The target is a C2 domain-containing protein from the asterids, a group of flowering plants, and the sequence used here may be just one domain of it. Its site spans several strands, neighboring helices and loops, and a stretch near the C-terminus, mixing nonpolar patches with positively charged side chains.

Target sequence: MDCRNLEITVVSAKDLEDVRVFFGKTAVHARVSISGKAATATERRTPTDRHGNKNPAWNFTTSYTVTEAMVQGSSRMLVVKLYCDSNAGDIYIGEVHISLRELFESATVNSQAGLNEKGGSVGGGGPRSAVMISPVMKGGVQSLGSLTIAYSFGEMVTIDNVLMSETIAPLLLQRRL

The starting design is a three-helix minibinder of 63 residues: MKTVEEQITELILETMRLAETDPEEAEKAFERVQKFMKENNVSKADVFEYFITLADNLKALQQ

Backbone model:
Amino acid sequence: MDCRNLEITVVSAKDLEDVRVFFGKTAVHARVSISGKAATATERRTPTDRHGNKNPAWNFTTSYTVTEAMVQGSSRMLVVKLYCDSNAGDIYIGEVHISLRELFESATVNSQAGLNEKGGSVGGGGPRSAVMISPVMKGGVQSLGSLTIAYSFGEMVTIDNVLMSETIAPLLLQRRL
Amino acid sequence: MKTVEEQITELILETMRLAETDPEEAEKAFERVQKFMKENNVSKADVFEYFITLADNLKALQQ
């Protein structure tokens, strides 16, 4: 199966809705995942920014292996959910959904657009890279604030089922199932 | 409880382990994999995605 590395940096959010119920600063974290049957297993959490209130910054980098089918299709999404930390449990703020196809197309269009809109300031600093600012959604409609991510796609590599088994088994033996 | 992803991954890894030492038991284990995939509507593409996700997570734990 043809795959790529997708490196994502959850940079910051701006002007988020204040969802606090009690006193204290708004302490926000993000939860990143890839939609689909394995979504729960793909979930990664940023550290909480305890100082930015409604304008948190994390600069949190994570990576996923994504298939060419996920990138060329229209149904697989990068999902970022935003939460406010609370003693009574996390409080949902909103979320962003961006298709993997849109991410890939935006990153490749930059190289065709000449990148002269400010010489490299458009993307994350390389081919198949970009920075995207997306409005925060809640209940399927636009809410307050925006999320900034930076991302890049690696080269396409072919991984088959036999190669995958040889890759996974050593890692599991090292951890001792 | 274990997810569908966790269950199918465990079944496949057990089949692979048995294939090294006991082919007859490995065949039985593989029949359980095929049955589980059918009953839970799990495709070969789904299994591949579960394994790449597992690999990504295990590499992260190795630091």

Every structure and every effect on binding described here is a computational prediction, not a measurement. Each variant is made from the baseline, the best design so far, and compared with it.

The first variant combines Thr53Ile and Ala60Glu in the binder's third helix. Thr53 rests against target Ala41 and Thr42, while Ala60 has no lasting contact. The resulting complex is predicted to be much tighter than the starting one, and this variant becomes the baseline. In a shifted pose, Ile53 keeps the same partners, while Glu60 forms a salt bridge with target Arg44 and hydrogen bonds to target Thr62 and the Ser63 backbone. That network plausibly helps, as may isoleucine's larger nonpolar surface.

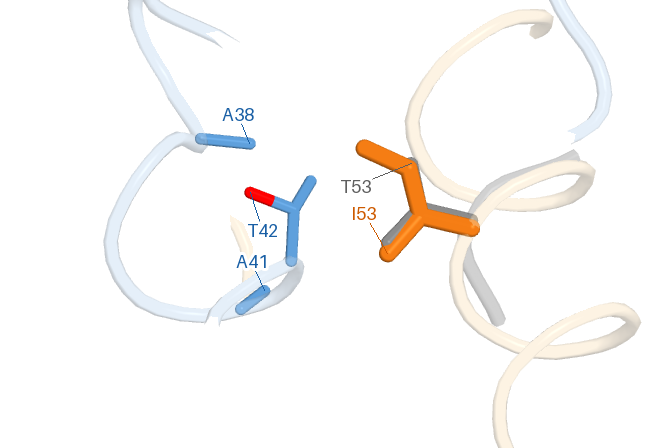
Thr53Ile beside target Ala38, Ala41 and Thr42, with the old side chain gray, the new one orange and target residues blue. Only one of the repeated predictions is pictured each time, with dashes for its possible hydrogen bonds; the text goes by what most predictions agree on, which may be fewer bonds.

Next come Pro23Ser, away from the interface in the second helix, and Ile52Leu, where the third helix meets target Thr65 and Met164. Predicted affinity holds, and the baseline stays. Ser23 makes no steady contact, and Leu52 keeps both partners and adds target Cys3, suggesting that a similar nonpolar side chain fits here.

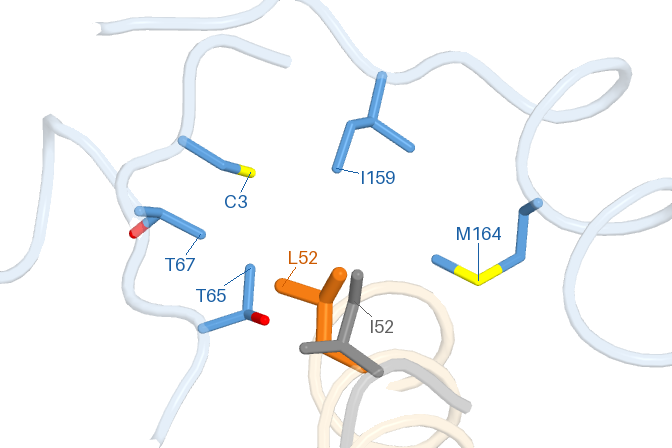
Ile52Leu among target Cys3, Thr65 and Met164.

Glu5Arg changes a first-helix residue lying against target Ala38, while Glu49Asp shortens a third-helix residue that touches target Met70 and pairs with target Arg76. Modeling suggests a large loss of affinity. No reliable pose emerges, but aspartate may fall short of the salt bridge, and arginine may be unwelcome near target Lys37.

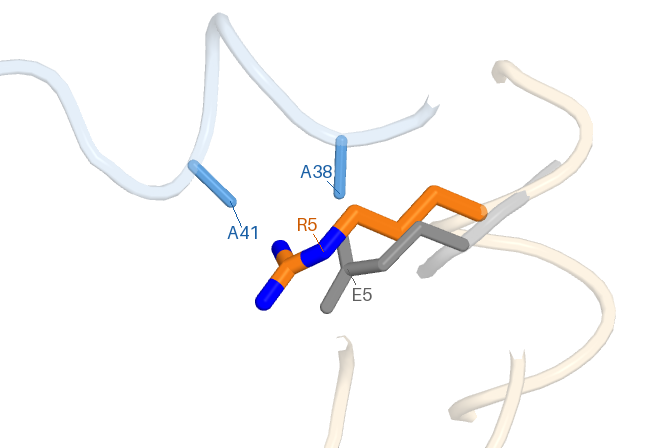
Glu5Arg laid onto the earlier design's pose, near target Ala38 and Ala41.

Another variant joins Val4Ile, off the interface, with Phe48Leu, Phe51Tyr and Ile52Leu in the third helix. On the target, Met1, Cys3, Ile159 and Met164 surround binder Phe48; Met164, Ala169 and Leu172 meet binder Phe51; and Thr65 and Met164 meet binder Ile52. This variant is expected to bind much less strongly. The binder shifts, Leu48 keeps only target Met1 and Met164, Leu52 keeps only target Thr65, and Ile4 and Tyr51 have no steady partners. Thinner hydrophobic packing is a likely cause.

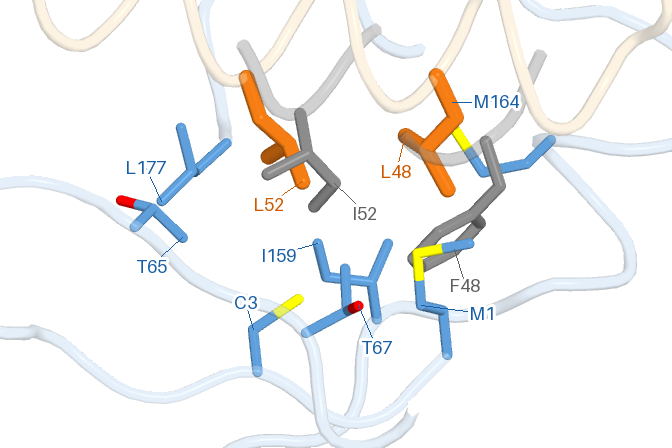
Phe48Leu and Ile52Leu with target Met1, Cys3, Thr65, Ile159 and Met164.

Met16Leu alters a first-helix contact with target Ala169, and Glu60Ala replaces the glutamate bonded to target Arg44, Thr62 and Ser63. The modeled complex is looser than with the baseline. Leu16 only grazes target Ser165, and Ala60 reaches nothing consistently. Losing the polar network may explain this, although the two edits are not separated.

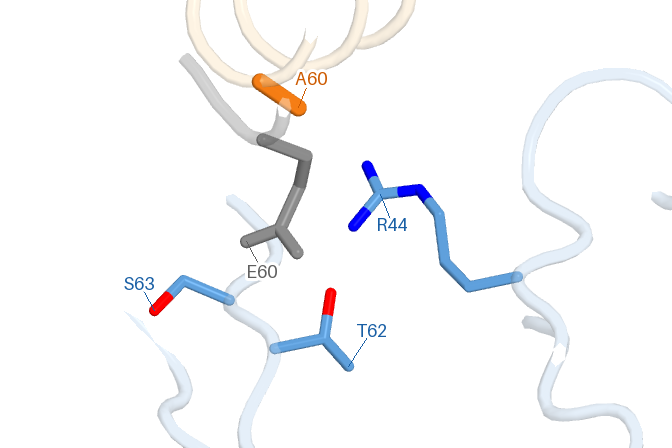
Glu60Ala facing target Arg44, Thr62 and Ser63.

Arg17Tyr comes paired with Tyr50Leu. Arg17, in the first helix, brushes target Leu173, and Tyr50, in the third, lies against target Lys37 and Ala38. As a result of these edits, predicted affinity drops sharply. The binder cannot be placed with confidence, so contacts offer no explanation, though leucine may cover that target loop less well than a broad ring does.

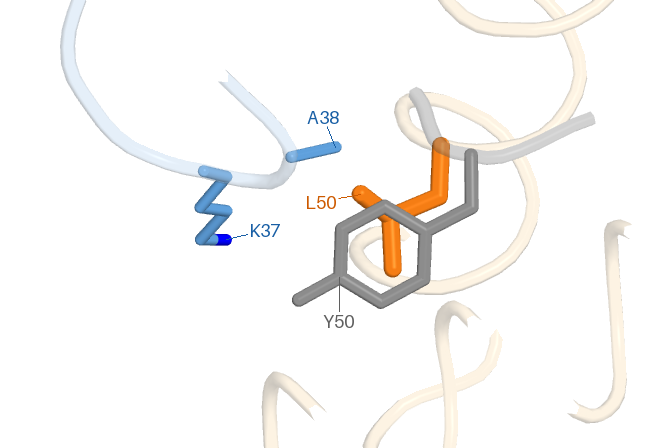
Tyr50Leu next to target Lys37 and Ala38.

The next set is Leu13Trp, Glu49Met, Ile52Thr and Leu61Glu. Leu13 touches target Leu173, Glu49 meets target Met70 and Arg76, Ile52 meets target Thr65 and Met164, and Leu61 has no regular partner. Modeling points to far lower affinity, with no dependable pose. Methionine cannot form the salt bridge and threonine offers less nonpolar surface, either of which could contribute.

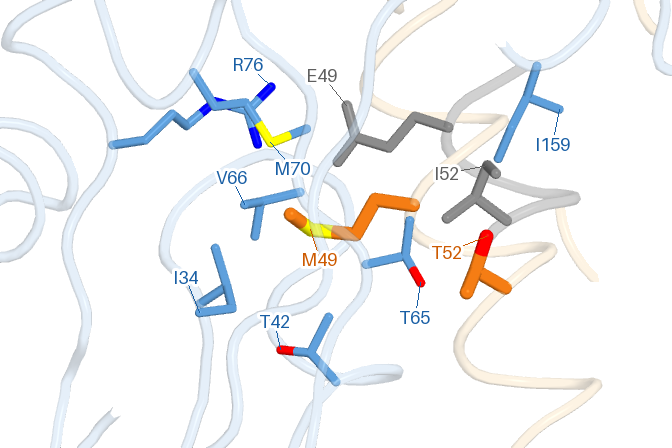
Glu49Met and Ile52Thr near target Thr65, Met70 and Arg76.

Asp46Glu and Leu54Ala both fall in the third helix, where Asp46 forms a salt bridge with target Lys37 and Leu54 leans on target Leu172. This variant is predicted to bind more strongly, and both edits enter the baseline. Glu46 keeps the bridge, while Ala54 loses contact. The binder resettles, bringing its Glu5 against target Lys37 and its Glu6 against target Thr40 and Ala41. Some other contacts disappear, but this closer fit of the first helix's start may account for the gain.

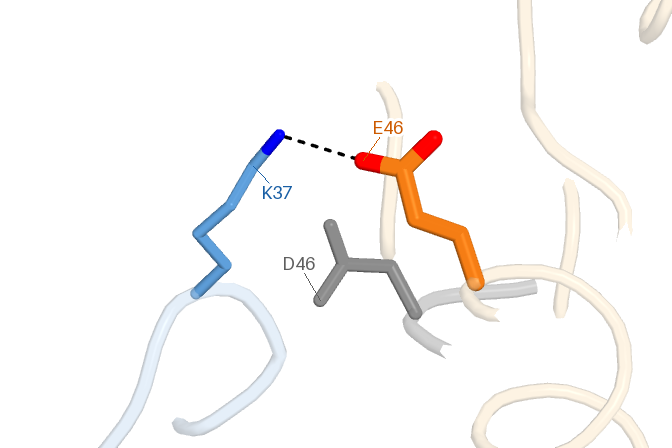
Asp46Glu beside target Lys37.

Phe30Arg, Tyr50Gln, Phe51Leu and Ile53Val follow. Phe30, in the second helix, now lies along target Glu166, Thr167 and Ile168. Tyr50 meets target Ala38, Phe51 meets target Leu163, and Ile53 covers target Ala41 and Thr42. The complex is predicted to be much looser than with the baseline. Val53 keeps its partners, but Arg30 disengages, and Gln50 and Leu51 make only glancing contacts. Removing three aromatic rings at once plausibly costs too much packing.

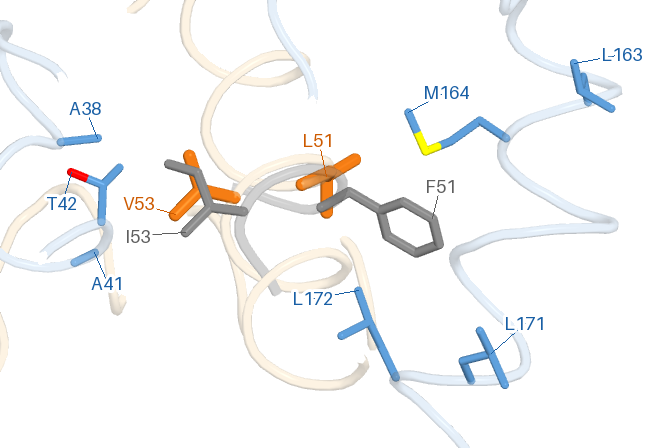
Ile53Val and Phe51Leu with target Ala41, Thr42, Leu163 and Leu172.

Another variant carries Ala19Pro, Glu46Ala, Phe48Leu and Ile52Val. Ala19 skims target Leu172, Glu46 pairs with target Lys37, Phe48 occupies its nonpolar patch, and Ile52 touches target Thr65. Computed affinity decreases greatly. Val52 holds its contact, but Pro19 and Ala46 have none that last, and Leu48 reaches only target Met1. The lost bridge and packing probably matter, and proline may also distort the first helix.

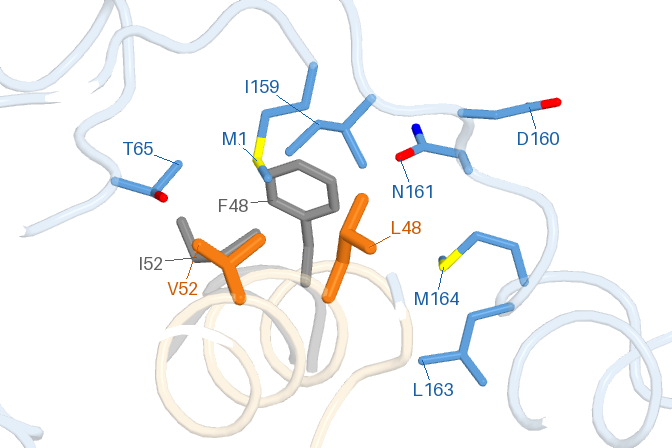
Phe48Leu and Ile52Val among target Met1, Thr65, Ile159 and Met164.

Ala55Tyr and Asp56Asn change neighbors in the third helix. Ala55 has no steady partner, whereas Asp56 sits against target Tyr64 and Thr65, hydrogen bonding to the latter's backbone and side chain. Modeling suggests that the binder loses much of its affinity, and its placement becomes uncertain. Asparagine trades an acceptor oxygen for a donor group, which could upset those bonds, and tyrosine may crowd the interface.

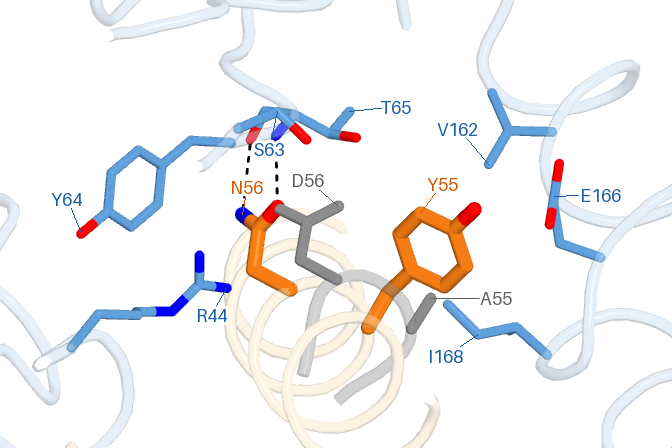
Asp56Asn and Ala55Tyr near target Arg44, Tyr64, Thr65 and Ile168.

Glu5Val replaces a residue resting on target Lys37 and Ala38, and Asp56Glu lengthens the one bonded to target Thr65. This variant is expected to bind far less strongly. There is no trustworthy pose to inspect. Glutamate preserves the charge, so its extra length may spoil the hydrogen-bond geometry, though Val5 could also be responsible.

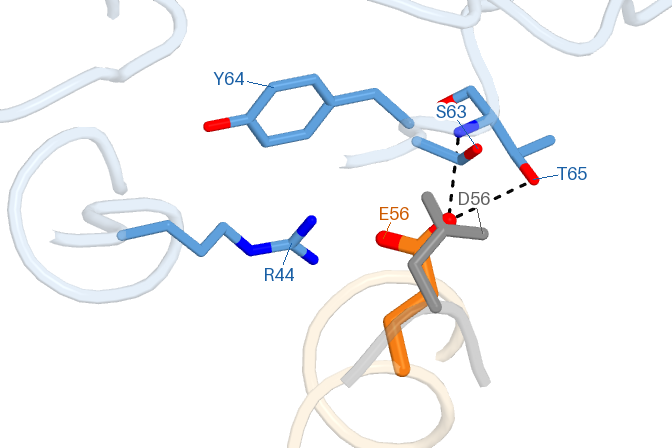
Asp56Glu with target Arg44, Ser63, Tyr64 and Thr65.

Met16Thr, Glu46Asp, Phe48Leu and Phe51Tyr arrive together. In this baseline Met16 has no lasting contact, Glu46 pairs with target Lys37, Phe48 sits in its patch, and Phe51 touches target Leu163. The complex these edits produce is predicted to be looser. Thr16 stays out of contact and Asp46 retains the bridge, but Tyr51 only brushes target Leu173 and Leu48 keeps just target Met1. Reduced nonpolar packing again seems the best explanation.

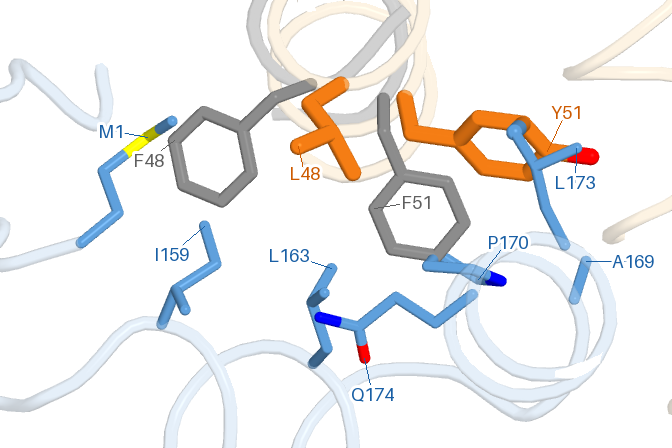
Phe48Leu and Phe51Tyr near target Met1, Ile159, Leu163 and Leu173.

Glu5Tyr and Tyr50Gly face the same target loop: Glu5 touches its Lys37 and Ala38, and Tyr50 its Ala38. With these edits, predicted affinity falls steeply. Tyr5 keeps both partners, while Gly50 loses contact. The missing ring is a plausible cause, and glycine may also destabilize the third helix.

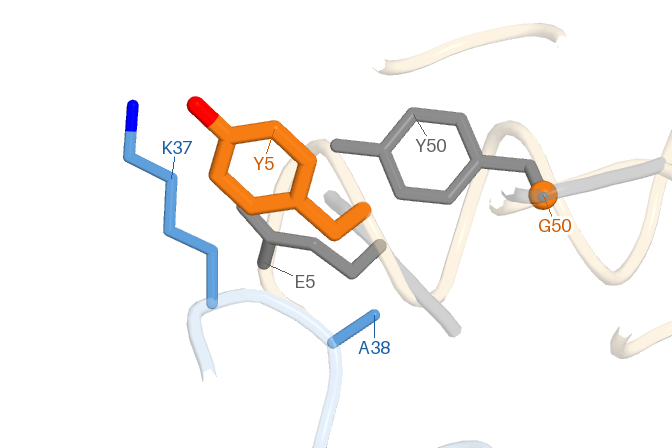
Glu5Tyr and Tyr50Gly beside target Lys37 and Ala38.

Glu46Arg, Phe48Leu, Phe51His and Glu60Asp run along the third helix. The old residues respectively engage the target's Lys37, its patch around Met1, its Leu163, and its Arg44, Thr62 and Ser63. Modeling indicates a large loss of affinity. Arg46 puts a positive charge beside target Lys37, Leu48 retains only target Met164, and His51 meets target Met164 and Ile168. Asp60 keeps its bridge but loses the bond to target Ser63. Charge repulsion and poorer packing probably add up.

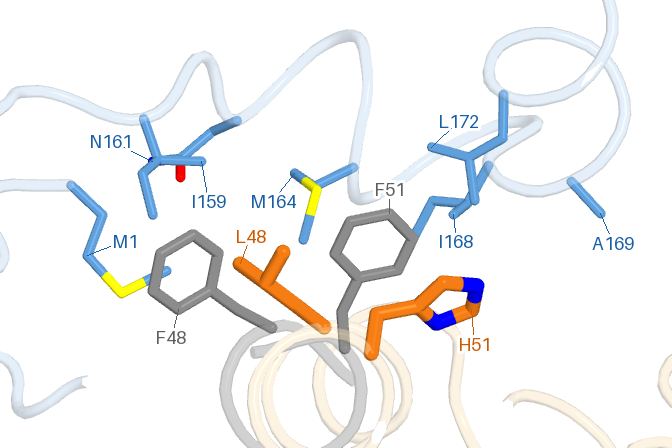
Phe48Leu and Phe51His among target Met1, Ile159, Met164 and Ile168.

Ala19Thr and Gln34Leu sit at the rim, where Ala19 in the first helix grazes target Leu172 and Gln34 in the second grazes target Glu166. The variant is predicted to bind much more weakly. Neither new residue makes steady contact, and a shift in pose separates binder Phe30 from target Glu166. These modest changes do not explain so large an effect.

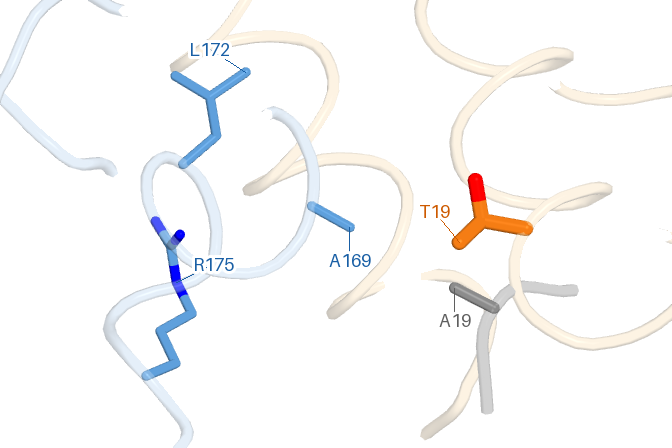
Ala19Thr near target Ala169, Leu172 and Arg175.

Another combination is Glu27Phe, Phe30His, Glu46Asp and Phe51Tyr. In the second helix, Glu27 skims target Ile168 and Phe30 lies along target Glu166 to Ile168. Glu46 pairs with target Lys37, and Phe51 touches target Leu163. The complex is predicted to be tighter than with the baseline, and all four edits are kept. Phe27 and His30 have no steady contacts, Asp46 preserves the bridge, and Tyr51 settles against target Met164 and Leu173 in a shifted pose. A better fit to the target's C-terminal stretch may be the reason. Tyr51 also appears in two variants predicted to be weaker, both lacking Phe48, so its value may depend on its neighbors.

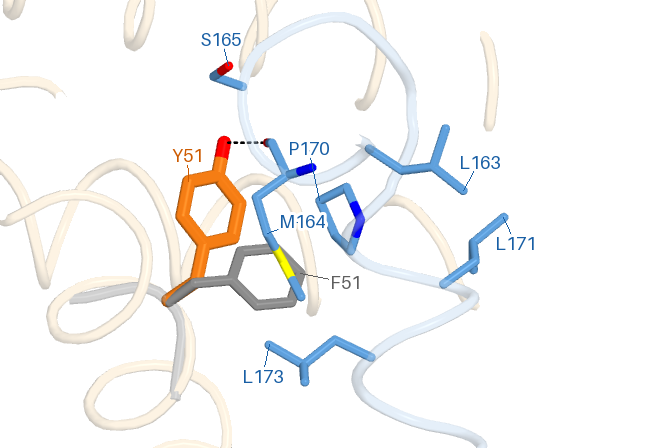
Phe51Tyr with target Leu163, Met164 and Leu173.

This last variant is the best overall, with a confidently modeled interface and much stronger predicted binding than the start. It carries Glu27Phe, Phe30His, Phe51Tyr, Thr53Ile, Leu54Ala and Ala60Glu, with position 46 back at its original aspartate.

Final sequence: MKTVEEQITELILETMRLAETDPEEAFKAHERVQKFMKENNVSKADVFEYYIIAADNLKELQQ

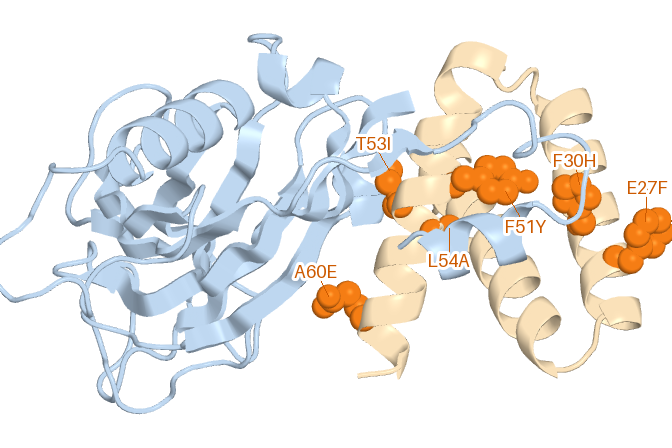
The final complex, with the target pale blue, the binder pale orange and side chains that differ from the start as orange spheres.

The predictions favor a binder whose third helix carries most of the interface. Its nonpolar face has Phe48 in the patch formed by target Met1, Cys3, Ile159 and Met164, Tyr50 against target Ala38, and Ile53 over target Ala41 and Thr42. Phenylalanine or tyrosine suits position 51, and isoleucine or leucine suits 52. The first helix adds support, with Glu5, Glu6 and Thr9 along target Lys37 to Ala41, and Met16 and Ala19 against the target's C-terminal helix.

The favored polar contacts are mostly acidic: aspartate or glutamate at 46 for target Lys37, Glu49 for target Arg76, Asp56 for target Thr65, and Glu60 for target Arg44, Thr62 and Ser63. Binder Asn57, never edited, adds hydrogen bonds to target Ala41 and Arg44.

Because every variant combines edits, these preferences remain inferences. With that caution, the predictions argue against shrinking Phe48 to leucine, removing the ring at 50, altering Glu49 or Asp56, replacing Glu5 or Ala19, and placing a positive charge opposite target Lys37.